The binder covers a largely helical surface of a recombinase from Eubacteriales, where a broad hydrophobic patch is bordered by charged side chains and loops. It is a minibinder of 64 residues in three helices. Every structure and outcome described here is computed, and none rests on a binding measurement.

Target sequence: MDNQQVNWANVGLRMVQGLTTVIDAIRQLDAQEASLVMKLLGKTCMRTMKEGVGHQFGIALVETSAQLAMSEKLVVEDVLKIISSIIGRLYFTASSEEEKLLVAQLEDAVRNYQII

Starting binder sequence: MSEEEKTLKEFEKDLEKLEKHYKKKGKSEQVVKIVKLVSYLAAFLAFGEEAFPYLQNFLKKVKQ

Computed backbone of the complex, before any changes:
Amino acid sequence: MDNQQVNWANVGLRMVQGLTTVIDAIRQLDAQEASLVMKLLGKTCMRTMKEGVGHQFGIALVETSAQLAMSEKLVVEDVLKIISSIIGRLYFTASSEEEKLLVAQLEDAVRNYQII
Amino acid sequence: MSEEEKTLKEFEKDLEKLEKHYKKKGKSEQVVKIVKLVSYLAAFLAFGEEAFPYLQNFLKKVKQ
Repeated sequence: MDNQQVNWANVGLRMVQGLTTVIDAIRQLDAQEASLVMKLLGKTCMRTMKEGVGHQFGIALVETSAQLAMSEKLVVEDVLKIISSIIGRLYFTASSEEEKLLVAQLEDAVRNYQII
Repeated sequence: MSEEEKTLKEFEKDLEKLEKHYKKKGKSEQVVKIVKLVSYLAAFLAFGEEAFPYLQNFLKKVKQ
């Protein structure tokens, strides 16, 4: 019995589908505040992903949104810091080997383009 | 077409609509950047390597 696809791909699909809905709402409402936008995206990830790396990703986004409220402008260096912080949290909180492997693959992808 | 591939293509279309919307207004580059960042990271967490080309393209643009 192969449950591997069901374990993370199916749940991840719900997160992405939920994000698609919220992204459309962000555009229609013409949202102007990056902190609010990040918070909405994070809450959507938490709602669609009840546990695991996806849930922790949502938490990281909500936490980061508070930091954005203190920032006037997002420059490239800010984006890189955000990416690094999110990856660090995910790696620290990953609890299964499957989750750790996924986060390591993400870190490698980001590092290949000299972002971290 | 798999549901993952269909979802990724729909995701990219929505991101393109968002980018065009904000570009036309000449403001909120930060919103577009945040939405793209979150979206491609989420796609990678959800789909792994299938989402890699989308994440790769975003990261190249951020570096510029």

Each step makes substitutions in the reference, the best binder so far, and is compared with it. The starting design is the first reference.

## Step 1: Positions 25 and 35

Problem: Binder Lys25 forms a salt bridge with target Asp30, and binder Val35 rests against target Ile23. What does K25G+V35I do?

Solution: Predicted binding is essentially unchanged, and the reference stays. Gly25 gives up the salt bridge, while Ile35 keeps target Ile23 and adds Val37. Either both effects are small or they cancel.

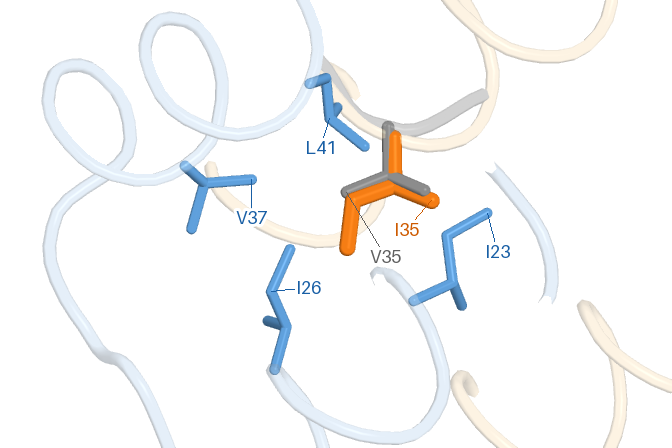
V35I, with the old side chain gray, the new one orange, and target Ile23, Ile26, Val37 and Leu41 blue. In every panel, a dashed line is a polar contact in that particular model; the discussion ignores those that don't recur across predictions.

## Step 2: Positions 39 and 59

Problem: Binder Ser39 grazes target Ile23, and binder Leu59 lies against target Tyr113. How does S39I+L59K fare?

Solution: The pair is predicted to impair binding severely, and no reliable complex emerges. Lysine may suit the aromatic partner less well than leucine, or isoleucine may crowd the interface at helix 2.

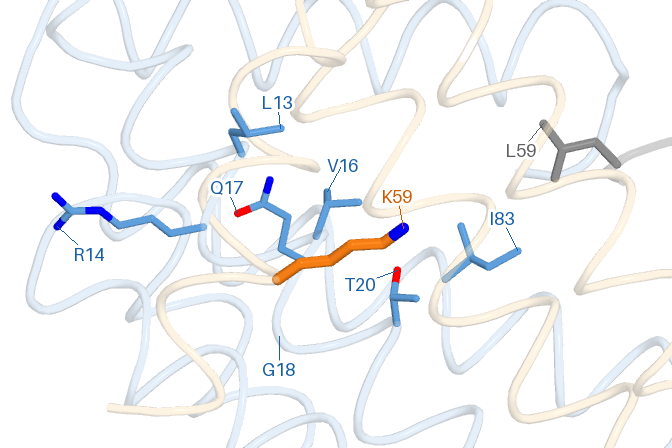
L59K overlaid on the reference pose, with target residues including Leu13, Val16, Gln17 and Thr20.

## Step 3: Positions 11 and 14

Problem: In binder helix 1, Phe11 contacts target Val16, Leu19 and Ile23, while Asp14 skims target Thr20 and Ile23. What follows from F11L+D14K?

Solution: Predicted binding is greatly improved, and this variant becomes the reference. Both new side chains contact target Thr20, and Lys14 forms a salt bridge with target Asp24. Replacing a negative charge with a positive one near that aspartate plausibly helps, though the smaller leucine may also fit better.

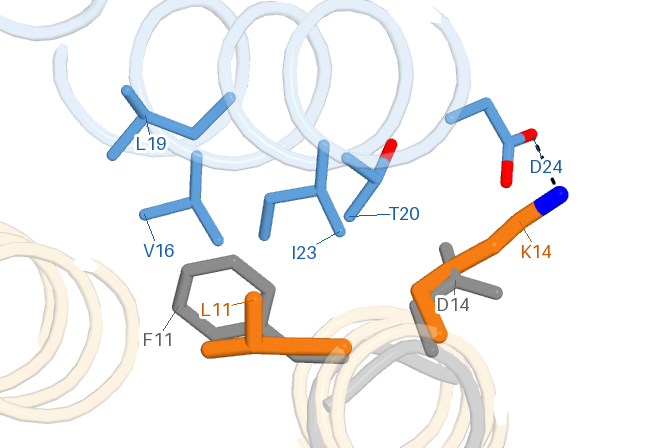
F11L+D14K with target Val16, Leu19, Thr20, Ile23 and Asp24.

## Step 4: Positions 11 and 55

Problem: Binder Leu11 meets target Thr20, and binder Leu55 only brushes target Leu106 and Ala109. What is the effect of L11S+L55Y?

Solution: Predicted binding is sharply reduced, leaving the binder's placement uncertain. Serine probably removes useful hydrophobic surface from helix 1, and the bulkier tyrosine may disturb helix 3.

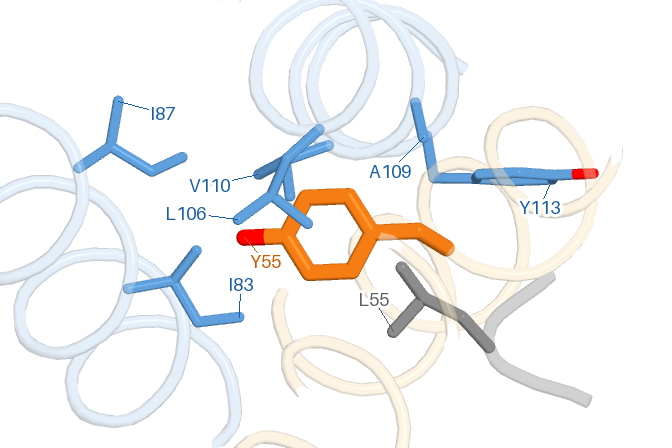
L55Y overlaid on the reference pose, with target residues including Leu106, Ala109 and Tyr113.

## Step 5: Positions 56 and 63

Problem: Binder Gln56 and Lys63 both touch target Tyr113, and Lys63 hydrogen-bonds to the backbone of target Ile116. What happens with Q56K+K63F?

Solution: Predicted binding stays about level, so neither substitution is kept. Lys56 still meets target Tyr113, while Phe63 lies against target Val76 instead. This hydrophobic contact may offset the lost hydrogen bond.

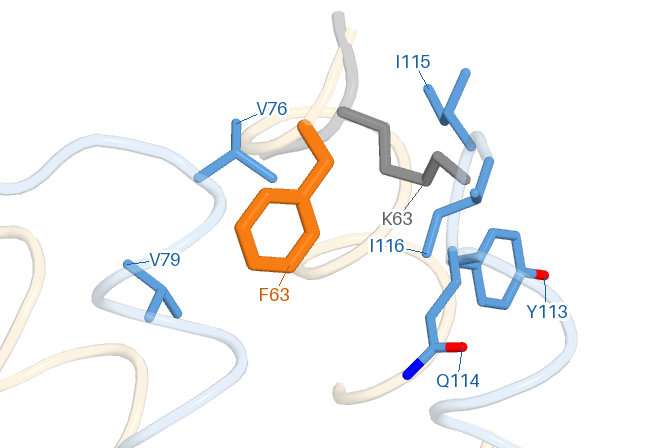
K63F with target Val76, Val79 and Tyr113 through Ile116.

## Step 6: Positions 38 and 47

Problem: In binder helix 2, Val38 sits against target Leu41, Phe57 and Leu61, and Phe47 against target Leu13 and Val16. How does V38I+F47N compare?

Solution: There is little change in predicted binding, and the reference holds. Ile38 exchanges target Phe57 for Met38, and Asn47 touches only target Gly12. The aromatic ring at position 47 seems dispensable, unless Ile38 compensates for its loss.

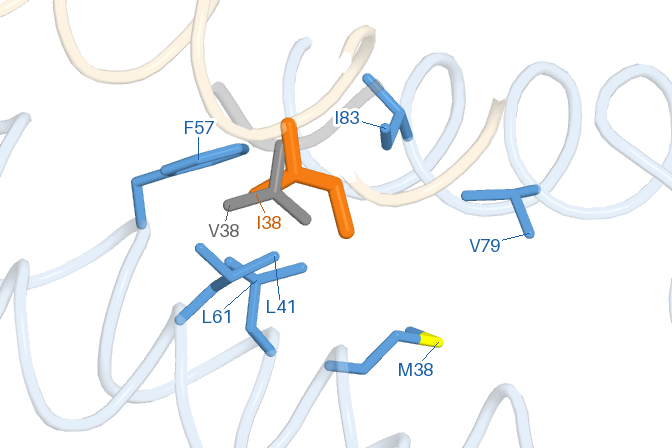
V38I with target residues including Met38, Leu41, Phe57 and Leu61.

## Step 7: Positions 55 and 63

Problem: Binder Leu55 lightly touches target Leu106 and Ala109, while binder Lys63 engages target Tyr113 and the Ile116 backbone. What does L55Y+K63V bring?

Solution: It is predicted to impair binding. Tyr55 settles against target Ala109, and Val63 retains target Tyr113 but loses the hydrogen bond. Step 5 tolerates losing that bond, so tyrosine's bulk or valine's poor helix propensity is a likelier cause.

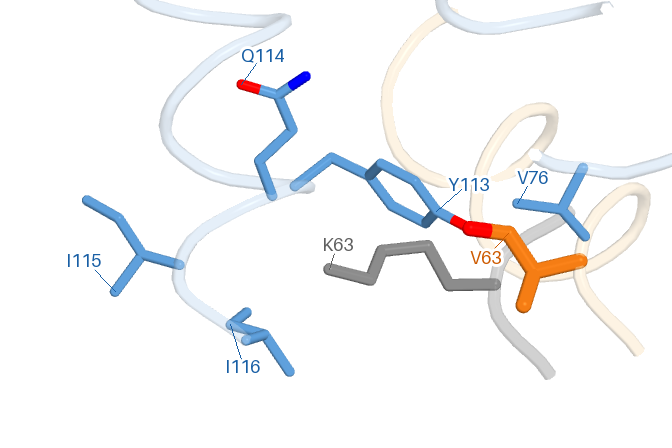
K63V with target Val76 and Tyr113 through Ile116.

## Step 8: Positions 10 and 42

Problem: Binder Glu10 just reaches target Thr20, and binder Ala42 nestles against target Met15 and Phe57. What comes of E10G+A42I?

Solution: Predicted binding is reduced. Ile42 adds target Leu19 and Cys45, but other contacts disappear, including that of binder Leu11 with target Thr20. The larger side chain may wedge the surfaces apart, while glycine may loosen helix 1.

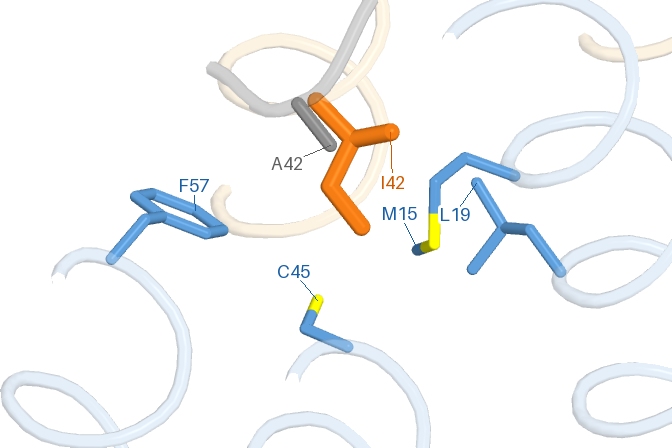
A42I with target Met15, Leu19, Cys45 and Phe57.

## Step 9: Positions 4 and 39

Problem: Binder Glu4 has marginal contact with target Ala9, as does binder Ser39 with target Leu19 and Ile23. Where does E4K+S39N rank?

Solution: Predicted binding is much the same, and the reference is retained. Lys4 finds no lasting partner, and Asn39 only skims target Leu19, Thr20, Ile23 and Leu41. Neither appears to contribute much.

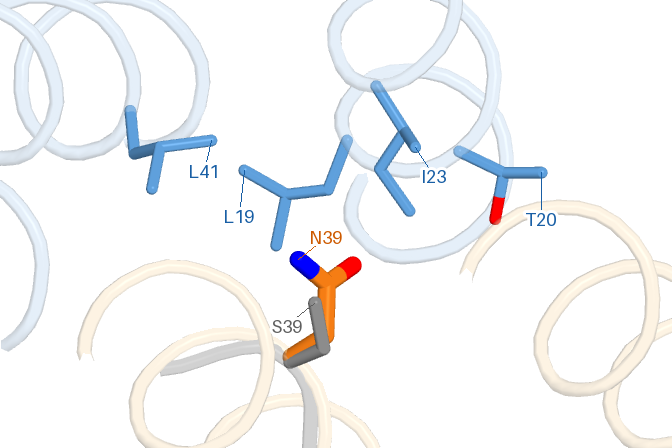
S39N with target Leu19, Thr20, Ile23 and Leu41.

## Step 10: Positions 3 and 30

Problem: Binder Glu3 grazes target Leu13, and binder Gln30, early in helix 2, contacts target Ala34 and Leu74. What does E3Y+Q30K do?

Solution: This pair is predicted to improve binding and joins F11L+D14K in the reference. Lys30 keeps the old partners, adds target Glu72, and hydrogen-bonds to the backbone of target Ala69 and Ser71. Its long, positively charged side chain suits that loop's carbonyl oxygens. Tyr3 remains peripheral, so Lys30 is the likelier contributor, although it is not tested alone.

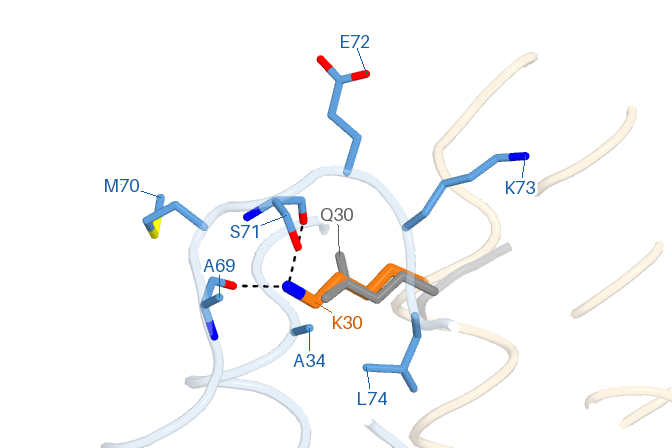
Q30K with target Ala34 and Ala69 through Leu74.

## Step 11: Positions 58 and 63

Problem: Binder Phe58 brushes target Val79, and binder Lys63 meets target Tyr113 and the Ile116 backbone. How does F58I+K63A fare?

Solution: Predicted binding is far lower, with no dependable bound arrangement. Phe58 may support the binder's own fold, and alanine may be too short to replace lysine's contacts as phenylalanine can.

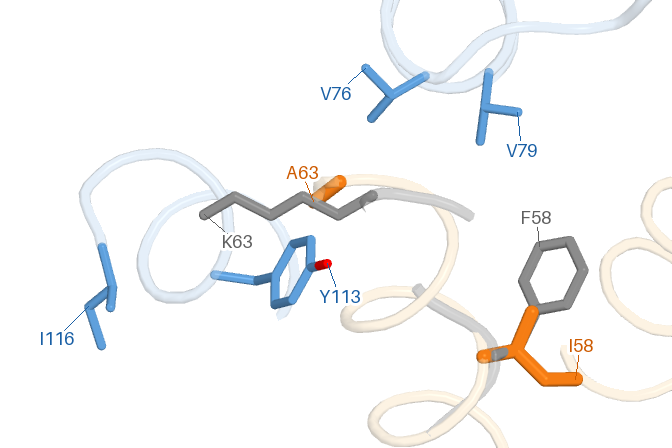
F58I+K63A overlaid on the reference pose, with target Val76, Val79, Tyr113 and Ile116.

## Step 12: Positions 21 and 59

Problem: Binder His21 lies along target Arg27, hydrogen-bonding to its backbone and to target Asp30. Binder Leu59 engages target Tyr113 through both side chain and backbone. What follows from H21K+L59I?

Solution: The substitutions are predicted to impair binding greatly, and the binder cannot be placed reliably. Lysine may miss histidine's hydrogen-bond geometry, and isoleucine, branched near the backbone, may fit the tyrosine poorly.

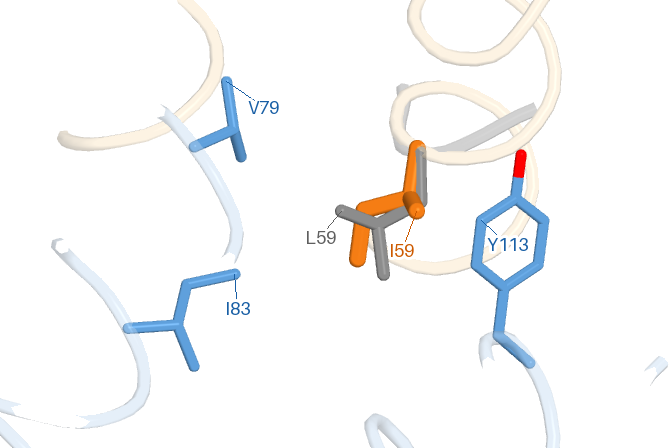
L59I overlaid on the reference pose, with target Val79, Ile83 and Tyr113.

## Step 13: Positions 15 and 63

Problem: Binder Leu15 rests on target Ile23, while binder Lys63 contacts target Tyr113 and Ile116. What happens with L15S+K63W?

Solution: Predicted binding is strongly reduced, and the modelled complex is too uncertain to interpret. Since step 5 tolerates an aromatic residue at position 63, losing the hydrophobic Leu15 is the more plausible cause, though tryptophan could be too large.

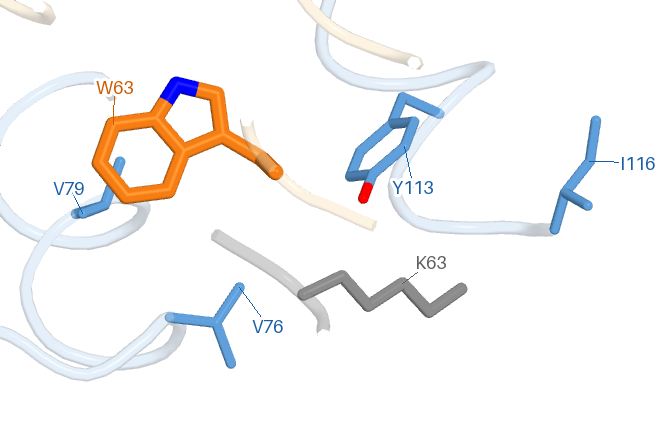
K63W overlaid on the reference pose, with target Val76, Val79, Tyr113 and Ile116.

## Step 14: Positions 25 and 42

Problem: Binder Lys25 pairs with target Asp30, and binder Ala42 touches target Met15 and Phe57. What is the effect of K25A+A42L?

Solution: It is predicted to impair binding. Ala25 loses the salt bridge, while Leu42 adds target Val16 and Leu19. The bridge is lost without evident cost in step 1, which suggests that leucine fits poorly despite its extra contacts.

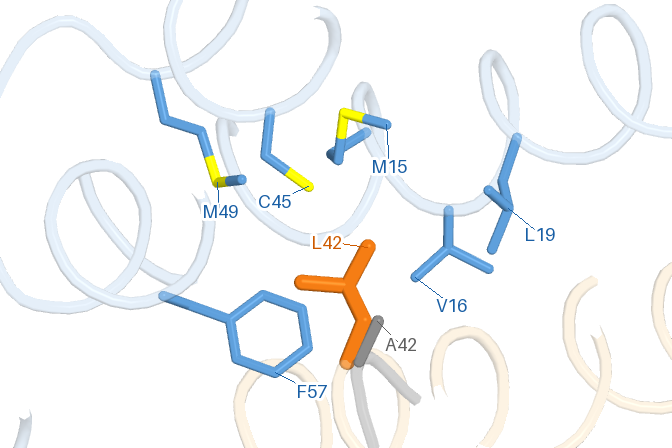
A42L with target residues including Met15, Val16, Leu19 and Phe57.

## Step 15: Positions 21 and 42

Problem: Binder His21 hydrogen-bonds to target Arg27 and Asp30, and binder Ala42 faces target Met15 and Phe57. How does H21K+A42L compare?

Solution: Predicted binding is greatly reduced, and no trustworthy pose results. The drop exceeds that of step 14, which shares A42L, suggesting that replacing His21 carries its own cost.

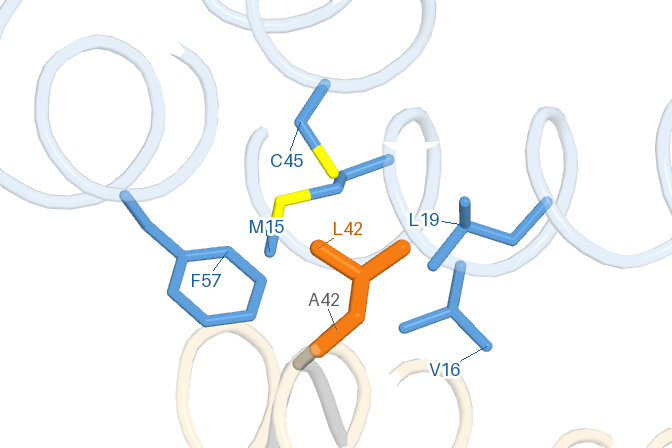
A42L overlaid on the reference pose, with target Met15, Val16, Leu19, Cys45 and Phe57.

## Step 16: Positions 4 and 42

Problem: Binder Glu4 has no persistent target partner, whereas binder Ala42 abuts target Met15 and Phe57. What comes of E4D+A42I?

Solution: The pair is predicted to impair binding severely. The binder shifts, and Ile42 now meets target Cys45 and Phe57. Binder Thr7 and Leu11 lose target Leu13 and Thr20 respectively, and binder Lys30 loses its bond to target Ala69. As Asp4 also lacks a partner, bulk at position 42 probably drives the movement.

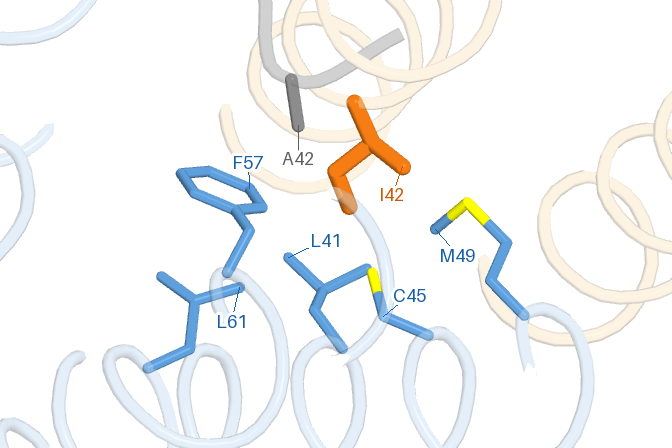
A42I, with the reference overlaid on the new pose, among target Leu41, Cys45, Met49, Phe57 and Leu61.

## Step 17: Positions 41 and 47

Problem: Binder Leu41 contacts target Phe57 and Leu106, and binder Phe47 covers target Leu13 and Val16. What does L41F+F47L bring?

Solution: Predicted binding is sharply reduced. Phe41 additionally reaches target Ile83 and Ile86, while Leu47 makes no sustained contact. Because step 6 tolerates losing Phe47, crowding at position 41 seems more likely, but the contacts alone do not explain so large a drop.

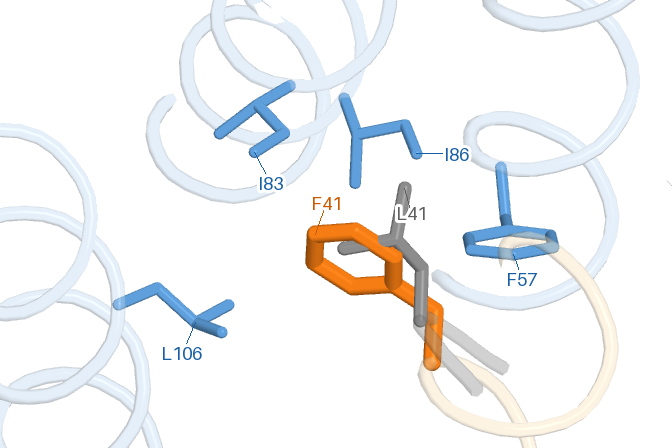
L41F with target Phe57, Ile83, Ile86 and Leu106.

## What the target wants from a binder

The best design is that of step 10. It carries E3Y+F11L+D14K+Q30K, and its predicted binding is greatly improved over the start.

Final binder sequence: MSYEEKTLKELEKKLEKLEKHYKKKGKSEKVVKIVKLVSYLAAFLAFGEEAFPYLQNFLKKVKQ

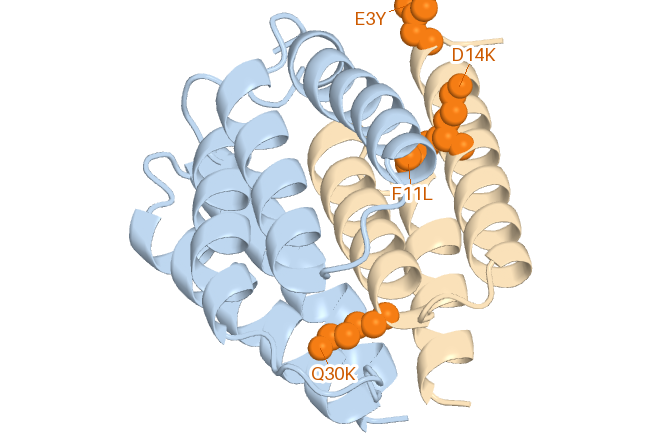
The whole final complex, with the target pale blue, the binder pale orange and the side chains that differ from the start as orange spheres.

The predictions favor a closely fitted hydrophobic center on binder helix 2, where Val38, Leu41, Ala42 and Leu45 gather around target Phe57. Position 42 appears to need a small side chain, since every variant with leucine or isoleucine there ranks lower. On the flanking helices, they favor binder Leu11, Leu15 and Leu59 against target Thr20, Ile23 and Tyr113 respectively.

At the rim, the predictions favor matched polar groups: binder Lys14 beside target Asp24, binder His21 at target Arg27 and Asp30, and binder Lys30 at the backbone of target Ala69 and Ser71. Binder positions 4, 25, 47 and 56 seem to allow some variation.

With the caution that all substitutions come in pairs, the predictions argue against extra bulk at binder positions 41, 42 and 55, serine at 11 or 15, and the tested replacements of His21, Phe58 and Leu59. On this surface, a larger side chain can touch more of the target and still leave predicted binding reduced.